Interviewer: The target is a T9SS type A sorting domain-containing protein from Mucilaginibacter humi, or possibly one domain of it.

Its sequence is: MYADNVVNNITANLISVYPNPVKSMLNLTVTPATTATANYKITITNTTGSLIKSSTSNNPTWQGDVSALSPGTYFIQVTNIISNTVTGKSTFIKM

The starting design, a 64-residue minibinder, is: SNLQEPYASILKQLIQFVKIDPKMAKKFFKQFLKDNKDKEFDDETKRLIDELAKAIKEAEAANQ

Structure prediction before any mutation:
């Protein structure tokens, strides 16, 4: 039965990344925050795809210290570890 | 497909960032182009590259 798949099968969960630009502490939220059993992997890469930082969160929120990153533009991706699916992608500017 | 979405997102962010700090926006734009010089971009990304270049030039002219 696929009656409810229109909303639930859309992989367009929203992630919010702030502040942007960021100097030191980057915050991330996953919306909707209703997936109580979700476990997330957060990855930050530079524009060439090199891994910069990897972290996990059991919550729809995450905070990370990015003060050591060189100024520039970065990709950030959230993966649901349990389902091994991409929850969301975003970018941010490090000052 | 998936690789192109992040590039357009960065360019849109840089276009907005020009309004805040055009010198840093230009620096980040040059680095983006250098890092991705061998990349084949889709039409939307190419359009955003042109738009960003225009925005930087306009901001530099206004801030002279």
């Amino acid at each position: 039965m696929y009656a409810d798949n229109v909303v639930n099968n859309i992989t367009a969960n929203l992630i919010s990344v702030y502040p942007n630009p960021v100097k030191s502490m980057l915050n991330l939220t996953v919306t909707p925050a209703t997936t109580a059993t979700a476990n997330y992997k957060i990855t930050i890469t530079n524009t060439t795809g090199s891994l910069i930082k990897s972290s996990t969160s059991n919550n729809p929120t995450w905070q990370g210290d990015v003060s050591a990153l060189s100024p520039g533009t970065y990709f950030i991706q959230v993966t649901n570890i349990i389902s091994n699916t991409v929850t969301g992608k975003s970018t941010f500017i490090k000052m | 497909s998936n690789l192109q979405e992040p590039y357009a997102s960065i360019l849109k962010q840089l276009i907005q960032f020009v309004k805040i700090d055009p010198k840093m926006a230009k620096k980040f734009f040059k680095q983006f182009l250098k890092d991705n010089k061998d990349k084949e971009f889709d039409d939307e990304t190419k359009r955003l590259i042109d738009e960003l270049a225009k925005a930087i030039k306009e901001a530099e002219a206004a801030n002279q």

What is the site like?

Designer: It includes the target's strand residues Gly72 to Phe75, Lys89 and Thr91 to Lys94, along with loop residues Asn20, Pro21, Thr47 to Gly49, Pro71 and Met95. Every structure and binding effect we discuss is computed, not measured. Each mutant is compared with the template, the best design so far. At first that is the starting design, which has no reliable placement on the target.

Interviewer: What does p.Ile10Ser, in the binder's first helix, do?

Designer: It is predicted to diminish binding. Neither version docks convincingly, so contacts cannot explain why. Serine is less hydrophobic than isoleucine and may support the helix less well. Ile10 stays.

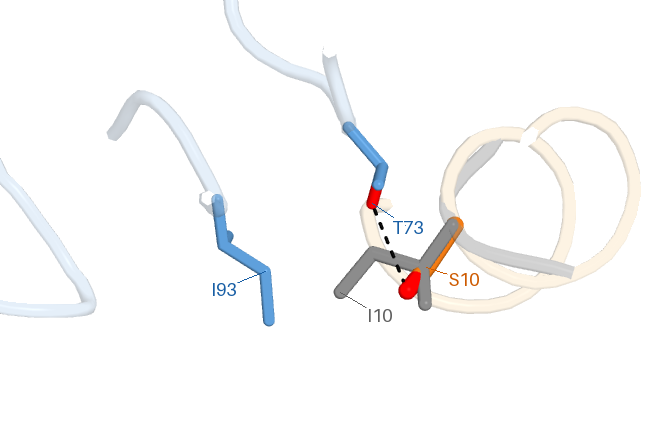
The p.Ile10Ser mutation with target Thr73 and Ile93, showing the old side chain in gray, the new in orange and target residues in blue. Each close-up shows one of several predicted models, with close polar atoms joined by dashes; some don't hold up in repeat predictions, and the text doesn't count them.

Interviewer: And p.Phe28Thr, in the second helix?

Designer: That mutant comes out behind in the prediction, so Phe28 is kept. A large aromatic ring gives way to a small, branched, polar side chain. Losing hydrophobic surface could matter, but both placements are too uncertain to identify a lost contact.

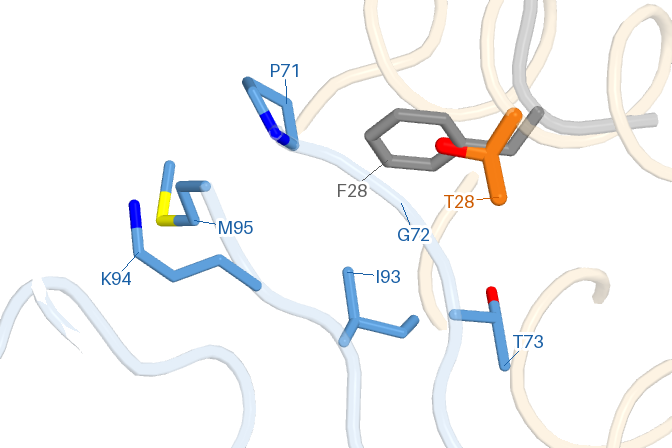
The p.Phe28Thr mutation with target Pro71 to Thr73 and Ile93 to Met95.

Interviewer: What about p.Met24Phe, in the same helix?

Designer: The prediction puts it behind the starting design. It trades a flexible side chain for a rigid ring, but with neither design settling on the target, I have no contacts to explain the result. Met24 remains.

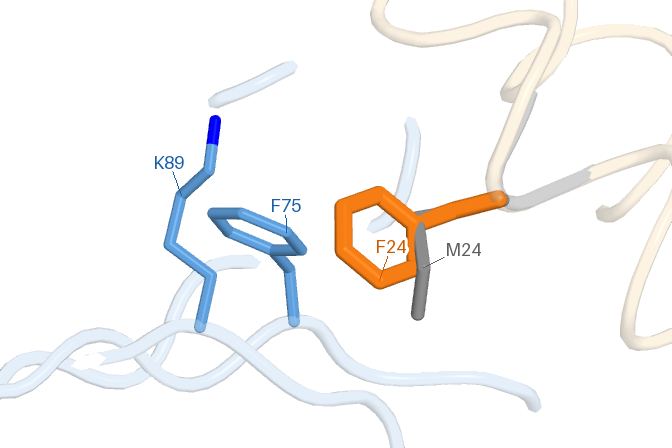
The p.Met24Phe mutation with target Phe75 and Lys89.

Interviewer: How does p.Tyr7Trp fare, in the first helix?

Designer: It is predicted to boost binding, and this mutant becomes the template. With Tyr7 the binder's position is uncertain; with Trp7 it is well defined, and the new residue hydrogen-bonds to the backbone of target Thr47. Tryptophan's ring NH can donate to a backbone carbonyl, so I infer that it helps anchor the helix at this loop.

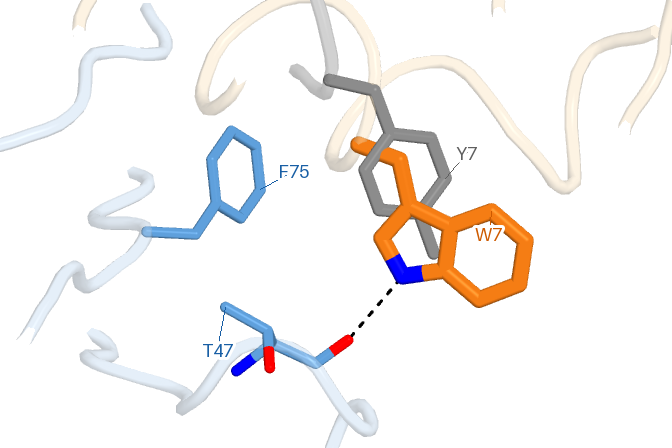
The p.Tyr7Trp mutation with target Thr47 and Phe75.

Interviewer: With Trp7 in place, what does p.Gln13Arg do?

Designer: It comes out far behind in the prediction. In the template, Gln13 reaches from the first helix to hydrogen-bond with target Thr91 and the backbone of Thr91 and Phe92, resting against both and Ile93. With arginine, the binder has no dependable placement. Glutamine's amide both donates and accepts hydrogen bonds, which probably suits exposed strand backbone better than a longer side chain that only donates.

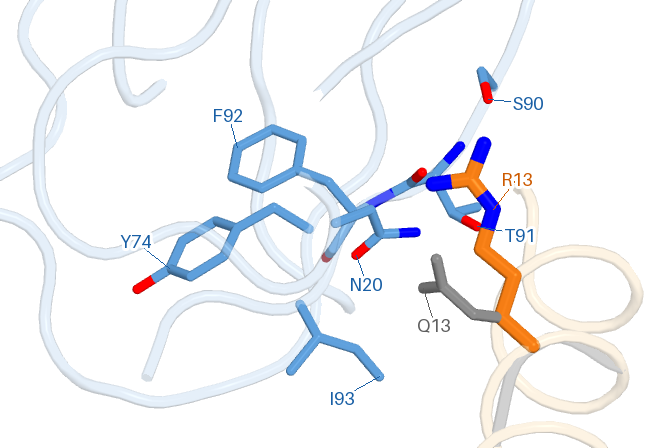
The p.Gln13Arg mutation with target Asn20, Tyr74 and Ser90 to Ile93.

Interviewer: And p.Phe32Lys, in the second helix?

Designer: This is predicted to diminish binding sharply. The binder's Phe32 lies against target Thr47, whereas the lysine mutant cannot be placed with confidence. A ring can cover threonine's methyl group, and a flexible, charged chain is presumably a poor substitute.

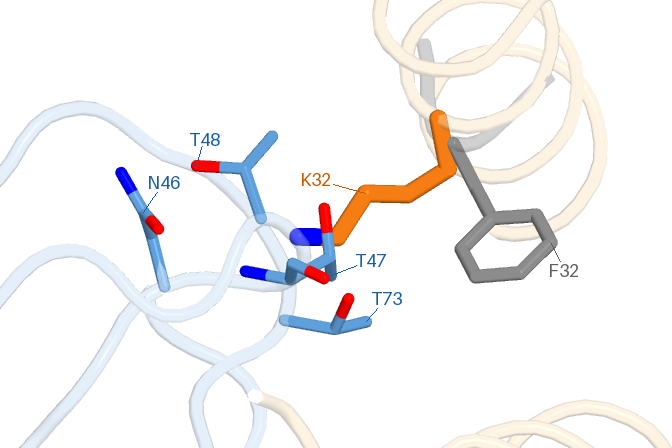
The p.Phe32Lys mutation with target Asn46, Thr47, Thr48 and Thr73.

Interviewer: What happens with p.Met24Trp?

Designer: It falls far behind the template in the prediction. The binder's Met24 nestles against target Met95, and with tryptophan the docking becomes uncertain. Since phenylalanine also loses ground, in the starting design, this position may prefer a slender, adaptable side chain to an aromatic one.

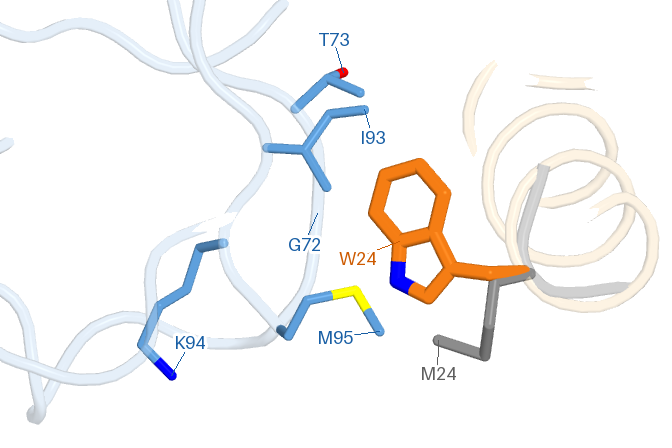
The p.Met24Trp mutation with target Gly72, Thr73 and Ile93 to Met95.

Interviewer: How about p.Asn36Tyr, further along the second helix?

Designer: Predicted binding is greatly diminished. The binder's Asn36 only grazes target Thr47 and Thr48, yet the tyrosine mutant has no clear position on the target. Such light contact explains little, though a bulky ring might crowd the loop.

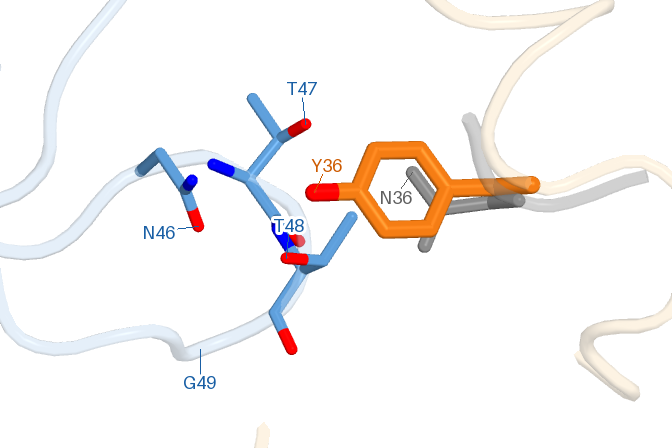
The p.Asn36Tyr mutation with target Asn46 to Gly49.

Interviewer: What does p.Gln13Lys give?

Designer: A mutant that comes out far behind in the prediction. Glutamine's hydrogen bonds to target Thr91 and Phe92 give way to an unresolved interface. Lysine, like arginine, is positive and cannot accept a hydrogen bond with its side chain, which fits the idea that this strand favors an amide.

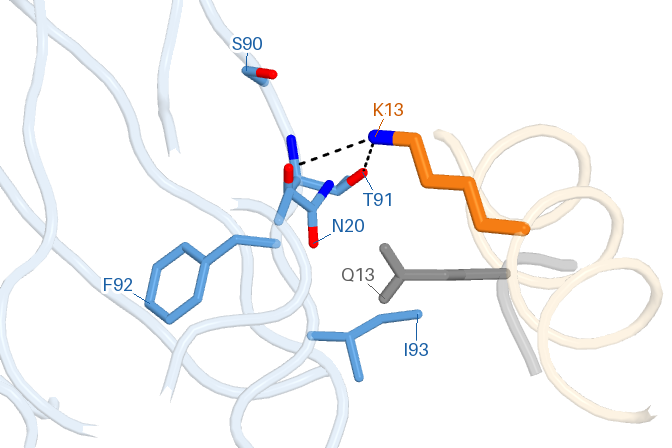
The p.Gln13Lys mutation with target Asn20 and Ser90 to Ile93.

Interviewer: And its neighbor in the first helix, p.Leu14Arg?

Designer: That is predicted to diminish binding severely. The binder's Leu14 sits against target Thr73, and with arginine no trustworthy arrangement emerges. My inference is that a charged group is costly where leucine offers a compact, nonpolar surface to the strand.

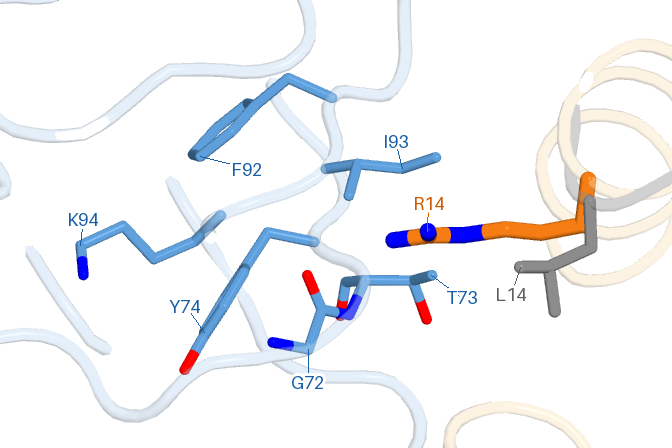
The p.Leu14Arg mutation with target Gly72 to Tyr74 and Phe92 to Lys94.

Interviewer: Where does p.Asn36Asp land?

Designer: Far behind the template in the prediction. Asparagine brushes target Thr47 and Thr48, while aspartate leaves the binder's placement in doubt. The two are nearly the same size, so bulk cannot be the whole story at this position. The added charge or the loss of the amide's hydrogen-bond donor may matter.

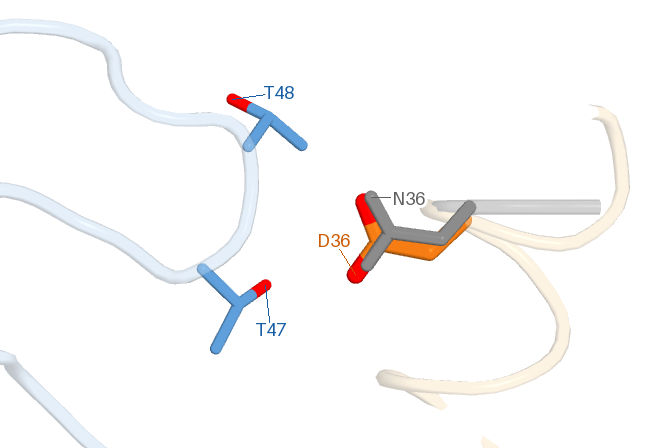
The p.Asn36Asp mutation with target Thr47 and Thr48.

Interviewer: What about p.Asp35His, beside it in the second helix?

Designer: It is predicted to diminish binding, though less drastically. The binder's Asp35 leans on target Thr48, and the histidine mutant lacks a reliable docking. The larger ring may fit that loop less comfortably, but the contacts do not settle the cause.

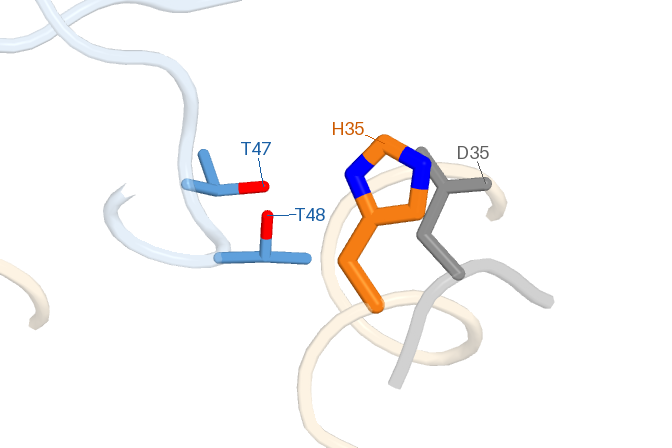
The p.Asp35His mutation with target Thr47 and Thr48.

Interviewer: How does p.Gln13Val compare?

Designer: The prediction leaves it far behind, with no secure placement. Valine's short, nonpolar side chain cannot reproduce glutamine's hydrogen bonds to target Thr91 and Phe92. Positive charge alone therefore cannot explain the results here; what the replacements share is the missing amide. The template still carries only p.Tyr7Trp.

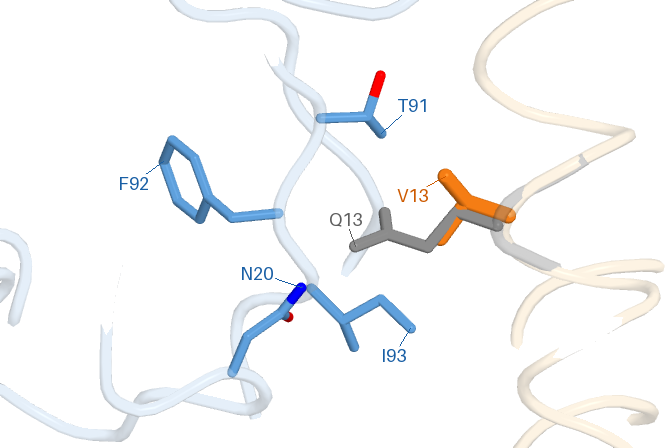
The p.Gln13Val mutation with target Asn20, Thr91, Phe92 and Ile93.

Interviewer: And p.Lys12Arg, in the first helix?

Designer: It is predicted to boost binding greatly, and it joins Trp7 in the new template. Neither lysine nor arginine keeps a steady hold on the target here. Elsewhere, binder Leu3 gains contact with target Thr48, and binder Gln13 loses its hydrogen bond to the backbone of target Thr91. Those shifts do not clearly explain so large a gain. Arginine keeps the charge and favors helices somewhat more, so the effect may be indirect.

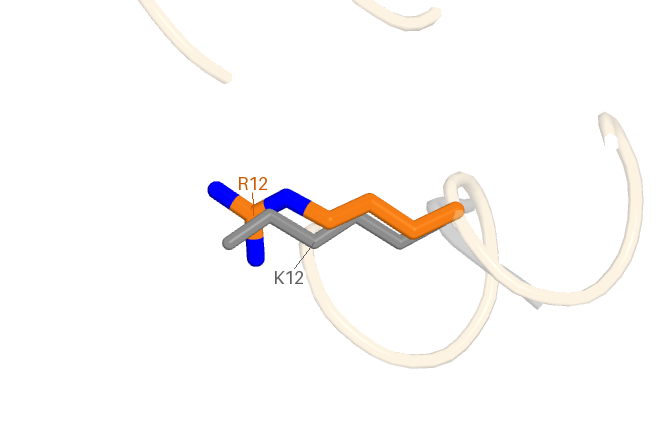
The p.Lys12Arg mutation, with no target residue close enough to be drawn.

Interviewer: On that template, what does p.Gln16Arg do?

Designer: It comes out far behind in the prediction, so Gln16 stays. This first-helix position makes no lasting contact with the target before or after, leaving the loss unexplained. Evidently the benefit of an arginine at one position need not transfer to another a helical turn away.

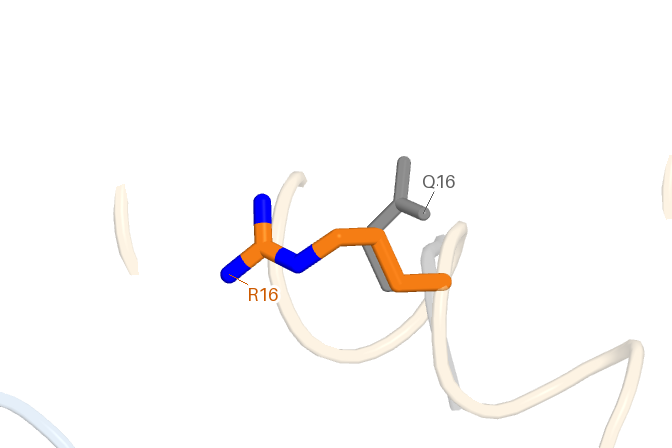
The p.Gln16Arg mutation, with no target residue near enough to show.

Interviewer: What happens with p.Phe28Arg?

Designer: Binding is predicted to diminish steeply. In the template, Phe28 covers a patch formed by target Pro71, Gly72, Thr73, Ile93 and Met95. The arginine mutant finds no convincing position. That patch is largely nonpolar and probably offers little compensation for burying a charge.

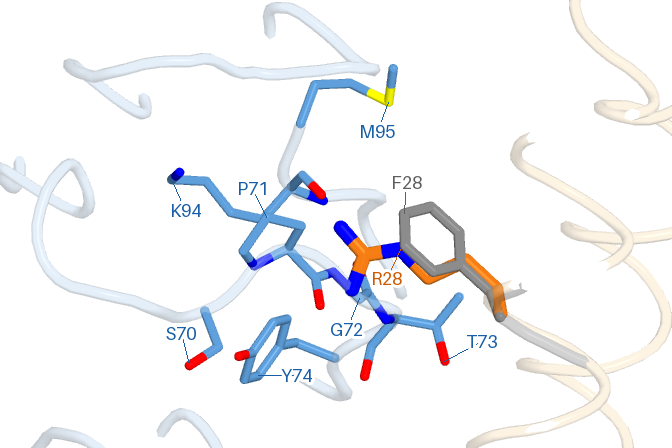
The p.Phe28Arg mutation with target Ser70 to Tyr74, Lys94 and Met95.

Interviewer: And p.Phe28Ile?

Designer: It too comes out far behind in the prediction. The ring's broad contact with that patch is replaced by an uncertain docking, although isoleucine is hydrophobic. Taken with threonine and arginine, this suggests that phenylalanine's size and flat shape matter along with its nonpolar character.

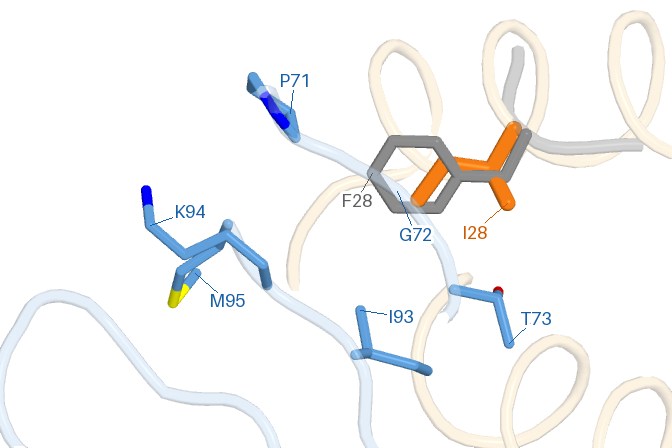
The p.Phe28Ile mutation with target Pro71 to Thr73 and Ile93 to Met95.

Interviewer: How does p.Phe17Leu fare, in the first helix?

Designer: It is predicted to diminish binding strongly, so Phe17 is retained. Phenylalanine touches target Pro21 and Ile93; leucine keeps Ile93 but exchanges Pro21 for Met95. Elsewhere, binder Trp7 and Ile10 gain contact with target Phe75, and binder Ser9 hydrogen-bonds to target Thr91. However, binder Leu3 and Ile10 lose target Thr48 and Thr47 respectively, and the salt bridge from binder Glu5 to target Lys89 disappears. The smaller side chain seems to reseat the helix less favorably.

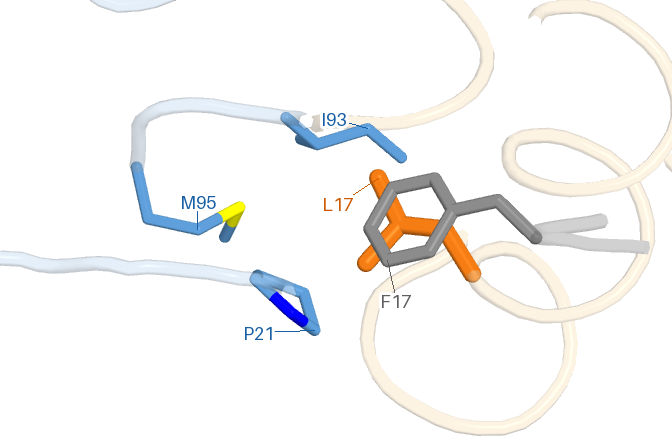
The p.Phe17Leu mutation with target Pro21, Ile93 and Met95.

Interviewer: What about p.Asn36Leu?

Designer: The prediction places it far behind. In the current template, Asn36 hydrogen-bonds to target Thr47, which leucine merely skims. Binder Ser9 gains a hydrogen bond to target Thr91, and binder Gln13 regains one to that residue's backbone. But the binder loses Trp7's bond to the target's Thr47 backbone, Leu3's contact with target Thr48, and Glu5's salt bridge to target Lys89. Tyrosine, aspartate and leucine all lose ground, so a small, neutral amide appears to suit this loop.

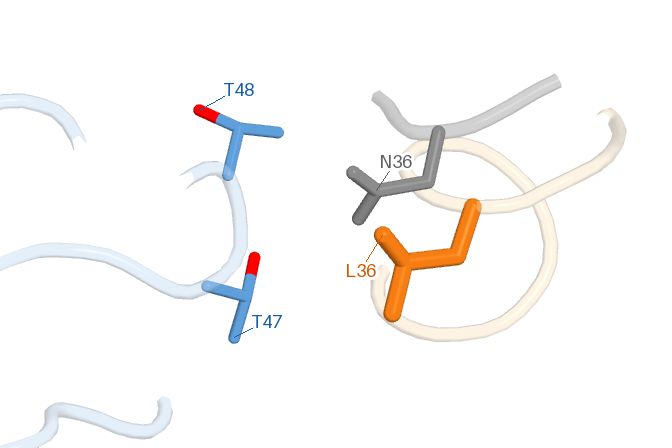
The p.Asn36Leu mutation with target Thr47 and Thr48.

Interviewer: Which design is best overall?

Designer: The one carrying p.Tyr7Trp and p.Lys12Arg. It comes out far ahead of the starting design in the prediction, with a confidently modelled interface.

Its sequence is: SNLQEPWASILRQLIQFVKIDPKMAKKFFKQFLKDNKDKEFDDETKRLIDELAKAIKEAEAANQ

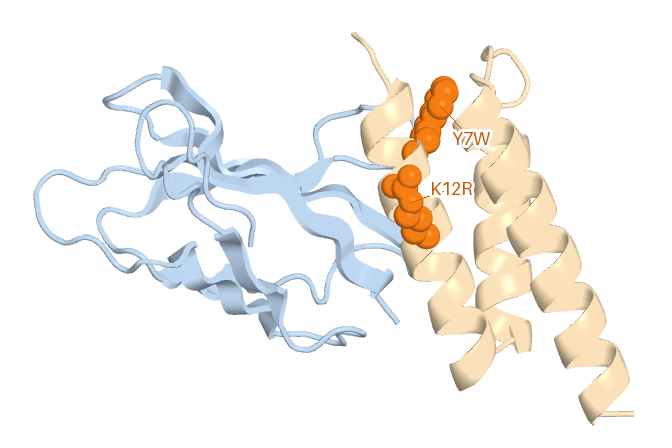
The whole final complex, with the target pale blue, the binder pale orange and the side chains from p.Tyr7Trp and p.Lys12Arg as orange spheres.

Interviewer: So what does this target want from a binder?

Designer: The predictions favor nonpolar coverage of the strands and adjoining loops. That means aromatic rings at binder Phe28, over the patch around target Ile93 and Met95, and at binder Phe17, against target Pro21 and Ile93. Aliphatic side chains complete it, with binder Ile10 and Leu14 on target Thr73, and flexible binder Met24 on target Met95.

They also favor neutral hydrogen-bonding groups: binder Gln13 for target Thr91 and Asn20, and binder Trp7 and Asn36 for target Thr47, which the ring of binder Phe32 also covers. Binder Leu3, Glu5 and Pro6 meet target Thr48, Lys89 and Phe75 respectively, though no mutation tests them directly. Arginine is favored at binder position 12, apparently indirectly.

The predictions argue against positive charge at binder positions 13, 14, 16, 28 and 32, aromatic bulk at 24, histidine at 35, smaller side chains at 10, 17 and 28, and giving up the amides at 13 and 36.